The target is a bacterial 3'-5' exonuclease domain-containing protein.

Target sequence: MTNILHKGDLPEDLDLGPLVAIDCETMGLNFNRDRLCLVQLSSGNGVAHMVQIEVEQNSAPNLCKLLSNEEILKIFHFARFDIAALLNAFGVLTRSVYCTKIASKLVELILIGMV

Starting minibinder sequence: GISVDIDDGKDKVIITSKARMKKSKDSRKIGKRISKRFKKYIKEYFKDDDDFDGTVEINLEIEEYEKYVDFTWISTVYR

A model of the two together, with the target as the first chain:
């Protein structure tokens, strides 16, 4: 797996194909308050694109173009949280979304069962 | 940690869930309880899918070490 770090935004005209897995990282567990700091994108080709979001950054036009593009399916682990974080950070509505809710719920059931 | 992998194939969906916990006298009971909750949730998740045949199998494998236990749940959803 090769990781490519992008500060602030994706390169212009980056083509990740029709299916993109996205994961967001925030500074804490309060998704309405806590700052978005990292967006990871991959198409399954062995390259992960990491977009580092700076303090008080409210714009990422190339990332937002990808997020709002209905022809690209975005696959999230925790779509509810990740989409809210992206909306809070950039005002973007993410379109064409698939949530892997079942994987997330099974992790939750494991954690609850072990307490 | 904890991992969940999903292999969504033509005839079935295979979900492989793995976790490690500290060994205790209740380890096997905990693993079996999680299996029952998995089966219930997975059936509910897929109940409205057009190609779901209603069958979910959970196979639990337990490997014990000196201080911890590794669980592997293999959940199979038949189409």
């Amino acid at each position: 797996m090769t990781n490519i770090l992008h500060k602030g935004d994706l390169p212009e005209d980056l083509d990740l194909g029709p299916l993109v897995a996205i994961d967001c990282e925030t500074m804490g567990l309060n998704f309405n308050r806590d700052r978005l700091c990292l967006v990871q994108l991959s198409s399954g080709n062995g390259v992960a694109h990491m977009v580092q979001i700076e303090v008080e950054q409210n714009s990422a036009p190339n990332l937002c173009k990808l997020l709002s593009n209905e022809e690209i399916l975005k696959i999230f682990h925790f779509a509810r949280f990740d989409i809210a974080a992206l909306l809070n950070a950039f005002g973007v509505l993410t379109r064409s979304v698939y949530c892997t809710k079942i994987a997330s719920k099974l992790v939750e059931l494991i954690l609850i069962g072990m307490v | 940690g904890i991992s969940v992998d999903i292999d969504d194939g033509k005839d079935k969906v295979i979900i492989t869930s793995k976790a490690r916990m500290k060994k205790s006298k209740d380890s096997r009971k905990i693993g079996k309880r999680i299996s029952k909750r998995f089966k219930k949730y997975i059936k509910e998740y897929f109940k409205d899918d057009d190609d779901f045949d209603g069958t979910v199998e959970i196979n639990l494998e337990i490997e014990e070490y000196e201080k911890y236990v590794d669980f592997t749940w293999i959940s199979t959803v038949y189409r």

All structures and outcomes here are computed, so "better" and "poorer" describe predicted interfaces and not measured affinities.

Round 1 makes the edit Val13Ile in the binder's second strand, where the valine has no lasting contact with the target. The predicted effect is neutral, and the starting design remains the running best. Isoleucine also stays clear of the target, which probably explains why its extra methyl group matters so little.

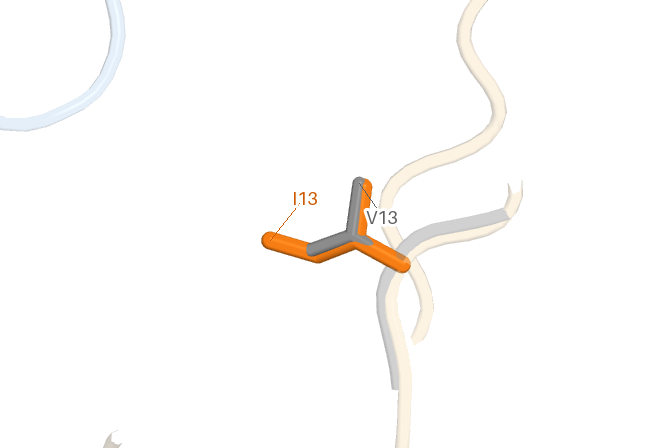
Val13Ile, with the old side chain in gray and the new in orange; target residues, blue in close-ups, are too distant to appear here. These views use one predicted model apiece and draw its polar contacts as dashes; a bond that most other predictions lack is treated as absent in the text.

Round 2 tests Ile34Met in the binder's helix, where the isoleucine rests against target Ile110 and Gly113. The variant is a poorer predicted binder and is set aside. It cannot be placed reliably on the target. Methionine is hydrophobic too, so the site may depend on isoleucine's compact, branched shape.

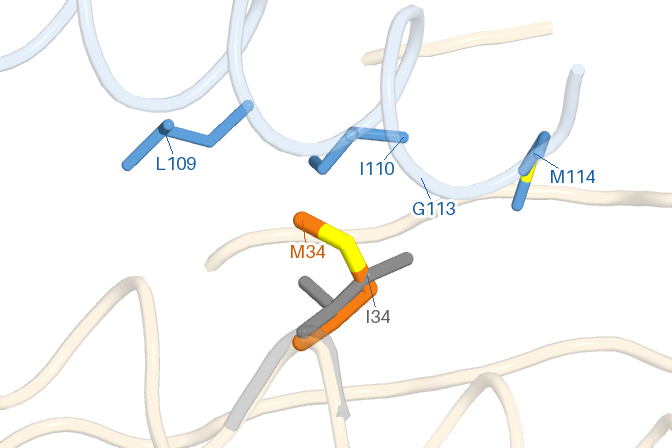
Ile34Met, overlaid on the earlier pose beside target Leu109, Ile110, Gly113 and Met114.

Round 3 replaces the same neighbour of target Ile110 and Gly113 through Ile34Lys. The predicted effect is negative, and Ile34 stays. Again no dependable pose emerges. Lysine is long and flexible like methionine, and would presumably also bring a charge into a nonpolar patch.

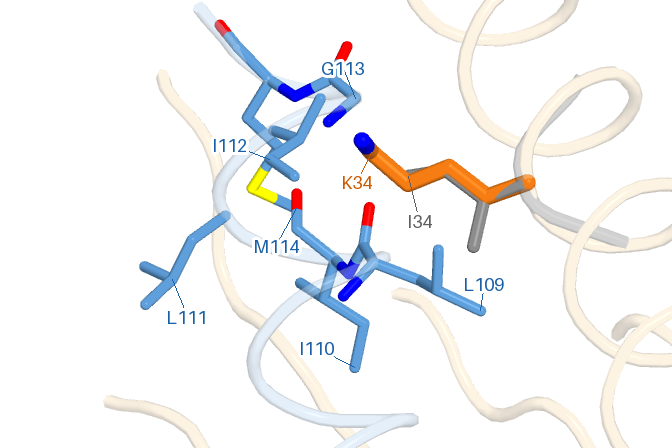
Ile34Lys, overlaid on the earlier pose along target Leu109 to Met114.

Round 4 introduces Arg37Trp in the helix, where the arginine only grazes target Leu109, Ile112 and Gly113. This is a better predicted binder and becomes the running best. Tryptophan lies against all three residues, and the binder shifts. Its Val4 reaches target Ile102, its Ile6 forms a backbone hydrogen bond with target Val97, and its Asp7 makes a salt bridge with target Arg95. Binder Ile2, Ile30 and Ile34 give up contacts with target Leu111, Met114 and Gly113, respectively. The gain may owe as much to this repositioning as to the ring itself.

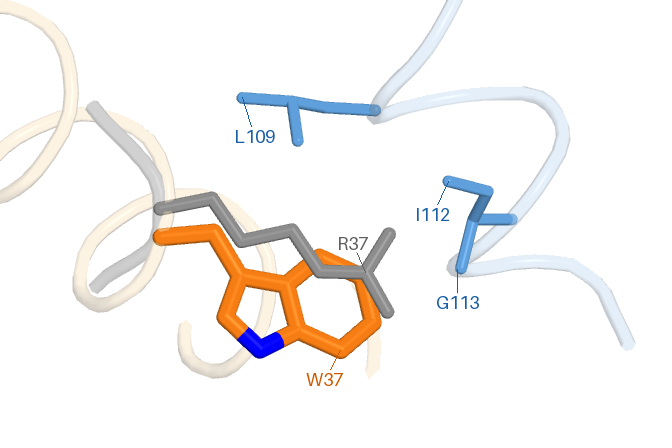
Arg37Trp beside target Leu109, Ile112 and Gly113, with the old binder overlaid on the new pose.

Round 5 applies Phe46Tyr to a helix residue that leans on target Arg80. The predicted effect is strongly positive, and the edit is carried forward. Tyrosine keeps the contact with Arg80, while binder Ile15 eases away from target Ile102. A more polar ring may suit the surroundings of an arginine, but the contacts do not explain so large a gain.

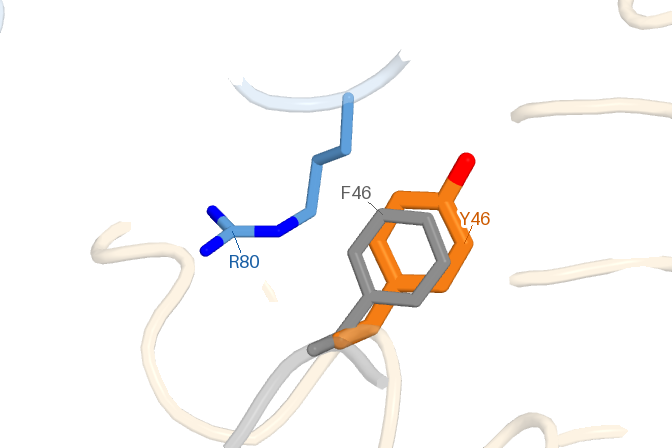
Phe46Tyr next to target Arg80.

Round 6 combines Phe38Tyr and Tyr46Arg. In the running best, Phe38 sits against target Ile102 and Leu109, and Tyr46 against target Arg80. The result is a far poorer predicted binder, and neither edit is kept. Its placement is uncertain. A hydroxyl among hydrophobic side chains and a positive charge beside Arg80 are both plausible costs, which this round cannot separate.

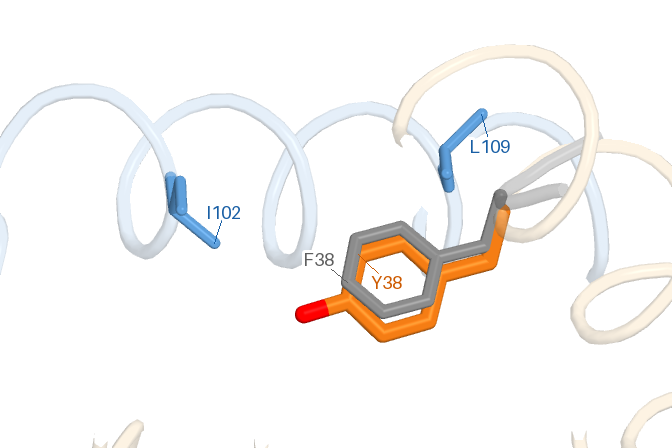
Phe38Tyr with target Ile102 and Leu109.

Round 7 pairs Ile2Val in the first strand with Ser24Arg in a loop. Ile2 touches target Val107, while Ser24 has no consistent partner. The predicted effect is positive, and both edits join the running best. Val2 nestles against target Ala103, Leu106 and Val107, and Arg24 lies along target Met114 and hydrogen-bonds to its backbone. Binder Val4 loses target Tyr98, and binder Met21 loses target Ile110. A closer fit of the strand, the new loop contact, or both could account for the gain.

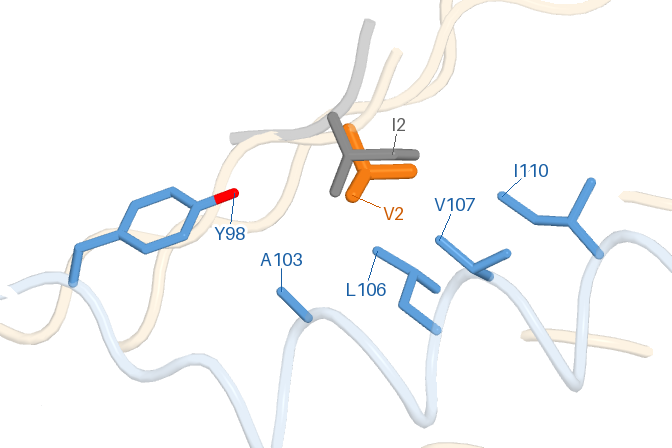
Ile2Val among target Tyr98, Ala103, Leu106, Val107 and Ile110.

Round 8 tests Asp49Ile at a loop position in contact with target Arg80. The variant is a poorer predicted binder, so Asp49 remains. Isoleucine still touches Arg80, which suggests that a negative charge near the arginine offers something that nonpolar contact does not.

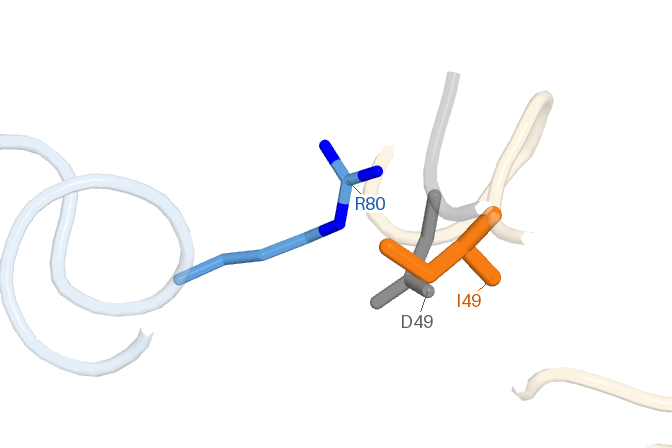
Asp49Ile beside target Arg80.

Round 9 makes the edit Ala19Leu in the second strand, where the alanine just brushes target Ile110. The predicted effect is strongly negative, and the edit is dropped. The modelled complex has no trustworthy arrangement. There may be too little room for leucine, either against the target or within the binder's own fold.

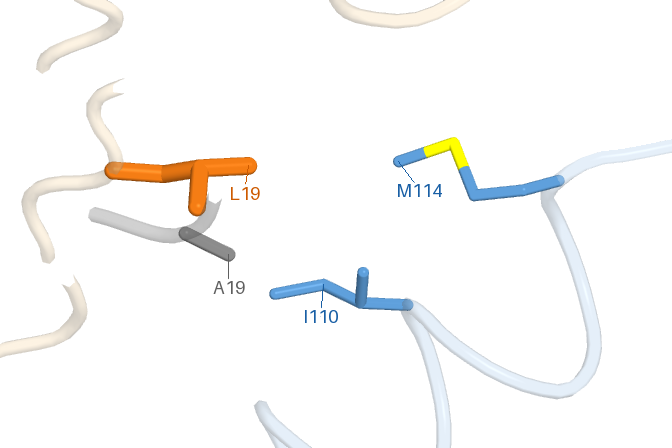
Ala19Leu near target Ile110 and Met114.

Round 10 brings together two loop edits, Arg24Tyr and Asp48Val. Arg24 contacts target Met114 and bonds to its backbone, and Asp48 is at the edge of target Arg80. The variant is a much poorer predicted binder and is discarded. Tyr24 stays against Met114 without the hydrogen bond, and Val48 makes no lasting contact. Binder Tyr45 loses its backbone bond to target Arg80 but reaches target Lys101, while binder Ile42 gains target Ile102 and binder Asp49 forms a salt bridge with Arg80. These mixed changes point clearly to neither edit.

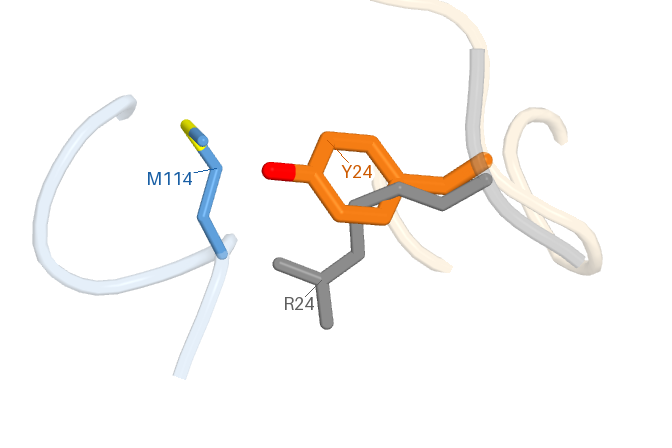
Arg24Tyr at target Met114.

Round 11 tries Ile6Trp in the first strand, where the isoleucine touches target Val97 and pairs with it backbone to backbone. The predicted effect is strongly negative, and Ile6 is retained. Tryptophan spreads over target Ala79, Arg80, Ile83, Val97, Cys99 and Ile102, but the backbone hydrogen bond is gone. Binder Tyr45 gains target Lys101, and binder Arg24 no longer lies against target Met114. The bulky ring probably disrupts strand pairing that is worth more than the added contact.

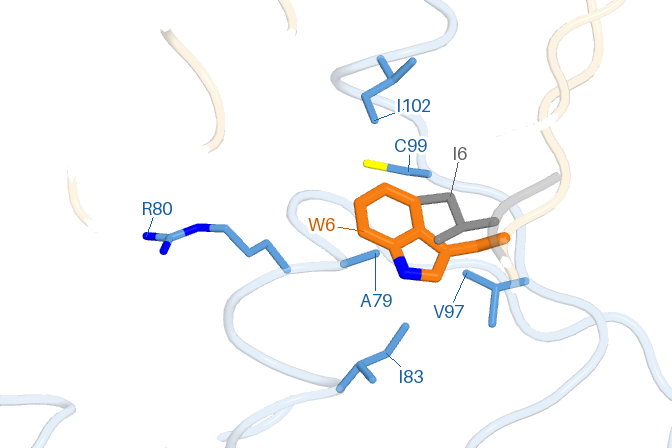
Ile6Trp with target Ala79, Arg80, Ile83, Val97, Cys99 and Ile102.

Round 12 combines Arg24Ile and Trp37Lys. Arg24 engages target Met114, and Trp37 covers target Leu109, Ile112 and Gly113. Predicted binding is about unchanged, and the running best stands. Ile24 has no regular contact with the target, and Lys37 keeps only Leu109. Unless the edits offset each other, the lost contacts appear dispensable at this stage.

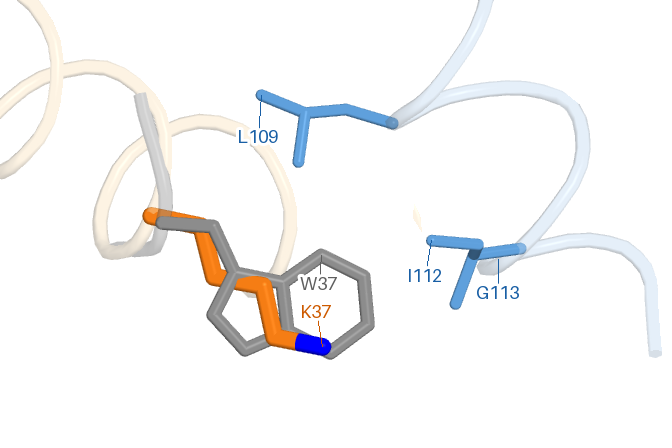
Trp37Lys beside target Leu109, Ile112 and Gly113.

Round 13 makes the edit Tyr45Trp in the helix. The tyrosine sits among target Phe78, Arg80, Cys99 and Ile102, hydrogen-bonds to the backbone of target Ala79 and Arg80, and bonds to Arg80 through its own backbone. The variant is a far poorer predicted binder and is not kept. No reliable pose is found. Tryptophan is larger and lacks the hydroxyl, so it probably cannot reproduce either the fit or the side-chain hydrogen bonds.

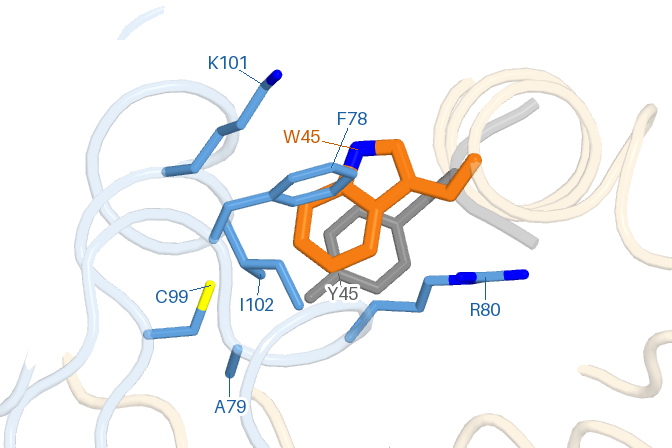
Tyr45Trp among target Phe78, Ala79, Arg80, Cys99, Lys101 and Ile102.

Round 14 tests Tyr41Glu one helical turn away, where the ring rests on target Ile102 and Lys105. The predicted effect is strongly negative, so Tyr41 stays. The binder's position becomes ill defined. Glutamate could in principle pair with the lysine, but it likely cannot replace the broad ring that covers Ile102.

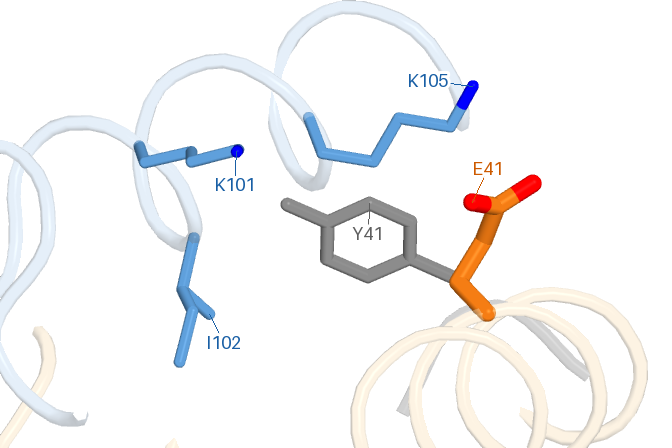
Tyr41Glu, overlaid on the earlier pose near target Lys101, Ile102 and Lys105.

Round 15 introduces Val4Trp in the first strand, where the valine meets target Ile102 and Ala103. This gives a much poorer predicted binder, and the running best is unchanged. The variant has no convincing placement. A large ring may keep the strand from settling close to the target helix.

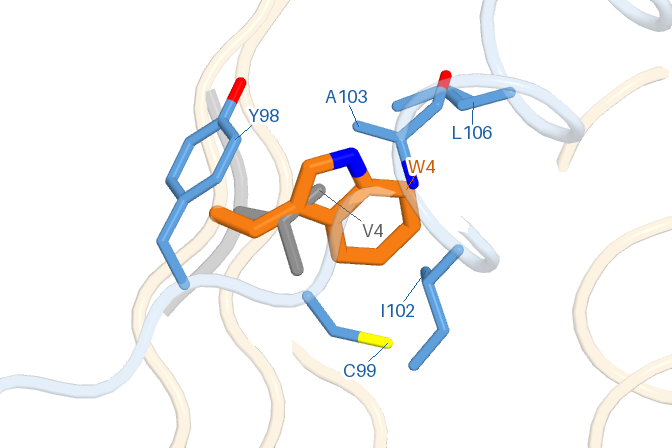
Val4Trp, overlaid on the earlier pose with target Tyr98, Cys99, Ile102, Ala103 and Leu106.

Round 16 pairs Val2Met with Tyr45Asp. Val2 contacts target Ala103, Leu106 and Val107, and Tyr45 lies between target Phe78, Arg80, Cys99 and Ile102 with hydrogen bonds to the target backbone. The predicted effect is strongly negative, and both edits are dropped. The pose is too uncertain to give new contacts. Aspartate seems too short to stand in for tyrosine, although the longer methionine may contribute as well.

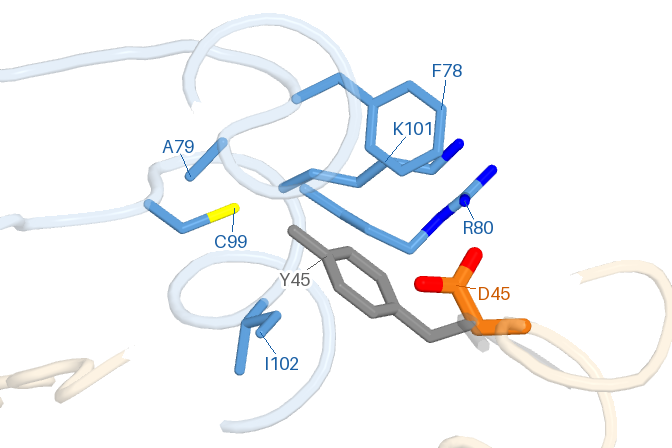
Tyr45Asp, overlaid on the earlier pose among target Phe78, Ala79, Arg80, Cys99, Lys101 and Ile102.

Round 17 combines Lys18Met in the second strand with Phe38Asp in the helix. Lys18 skims target Leu106, and Phe38 presses against target Ile102 and Leu109. The variant is a far poorer predicted binder and is set aside. It adopts a different pose, in which Asp38 touches and hydrogen-bonds to target Tyr98, and Met18 grazes the same residue. A charge in place of the phenylalanine plausibly disfavors the earlier arrangement, though neither edit is tested alone.

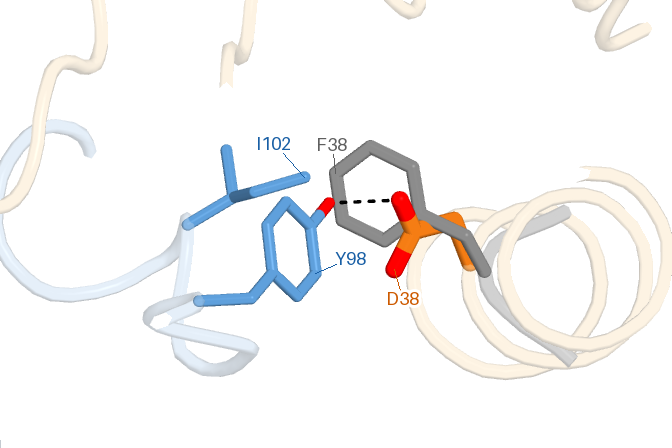
Phe38Asp with target Tyr98 and Ile102, the old binder overlaid on the new pose.

Round 18 applies Ile15Met in the second strand, where the isoleucine has only marginal contact with target Ile102. The predicted effect is negative, and Ile15 is kept. Methionine meets Ile102 more fully, but binder Asp49 loses target Arg80. The longer side chain may nudge the binder away from that part of the site.

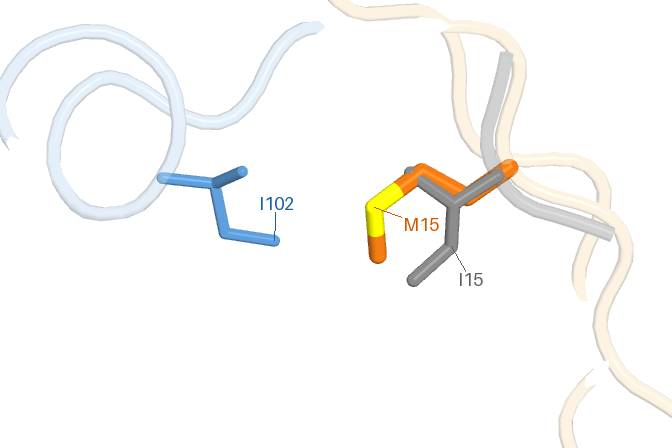
Ile15Met next to target Ile102.

Round 19 makes two helix edits, Arg33Glu and Trp37Asp. Arg33 hydrogen-bonds to the backbone of target Gly113, and Trp37 lies over target Leu109, Ile112 and Gly113. The predicted effect is about neutral, and the running best stands. Glu33 has no persistent contact, and Asp37 retains only Leu109. As in round 12, this edge of the interface appears tolerant, perhaps because contacts elsewhere now hold the binder in place.

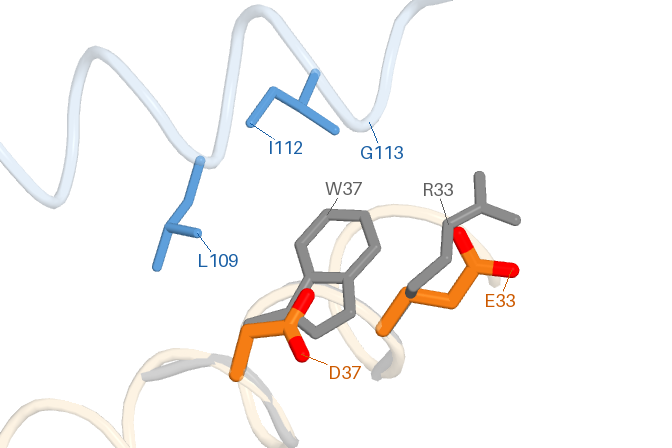
Trp37Asp and Arg33Glu near target Leu109, Ile112 and Gly113.

The best design overall is that of round 7, which carries Ile2Val, Ser24Arg, Arg37Trp and Phe46Tyr. It is a far better predicted binder than the start, and its interface is modelled with confidence.

Best design sequence: GVSVDIDDGKDKVIITSKARMKKRKDSRKIGKRISKWFKKYIKEYYKDDDDFDGTVEINLEIEEYEKYVDFTWISTVYR

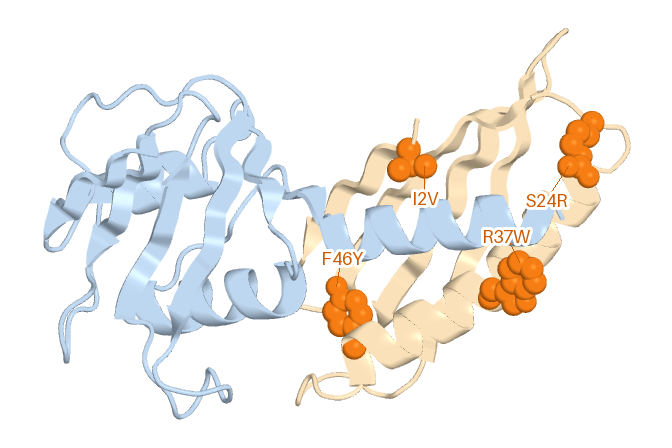
The whole final complex, with the target in pale blue, the binder in pale orange and the side chains that differ from the start as orange spheres.

The predictions favor a binder that covers the target's largely hydrophobic helical surface from Ile102 to Ile110 and also engages target Arg80. On the binder's first strand, this means compact, branched side chains: Val2 and Val4 against the target helix, and Ile6 with its backbone paired to target Val97. On the binder's helix, it means branched Ile34 and the aromatic rings of Phe38 and Tyr41. Around target Arg80, the preferred binder residues are Tyr45 with its hydrogen bonds, tyrosine over phenylalanine at position 46, and aspartate over isoleucine at position 49.

The binder positions facing target Ile112 to Met114 look less demanding. Trp37 improves predicted binding when introduced, yet paired edits that replace it along with Arg24 or Arg33 make little difference, although Arg24Tyr with Asp48Val is strongly disfavored. The predictions argue against added bulk at binder positions 4, 6, 19 and 45, methionine at 15 or 34, and charge at 34 or 41. Charge at 38, 45 or 46 is also suspect, on the evidence of paired edits only. Overall, they favor close fit and preserved strand pairing over a larger side chain that simply touches more of the target.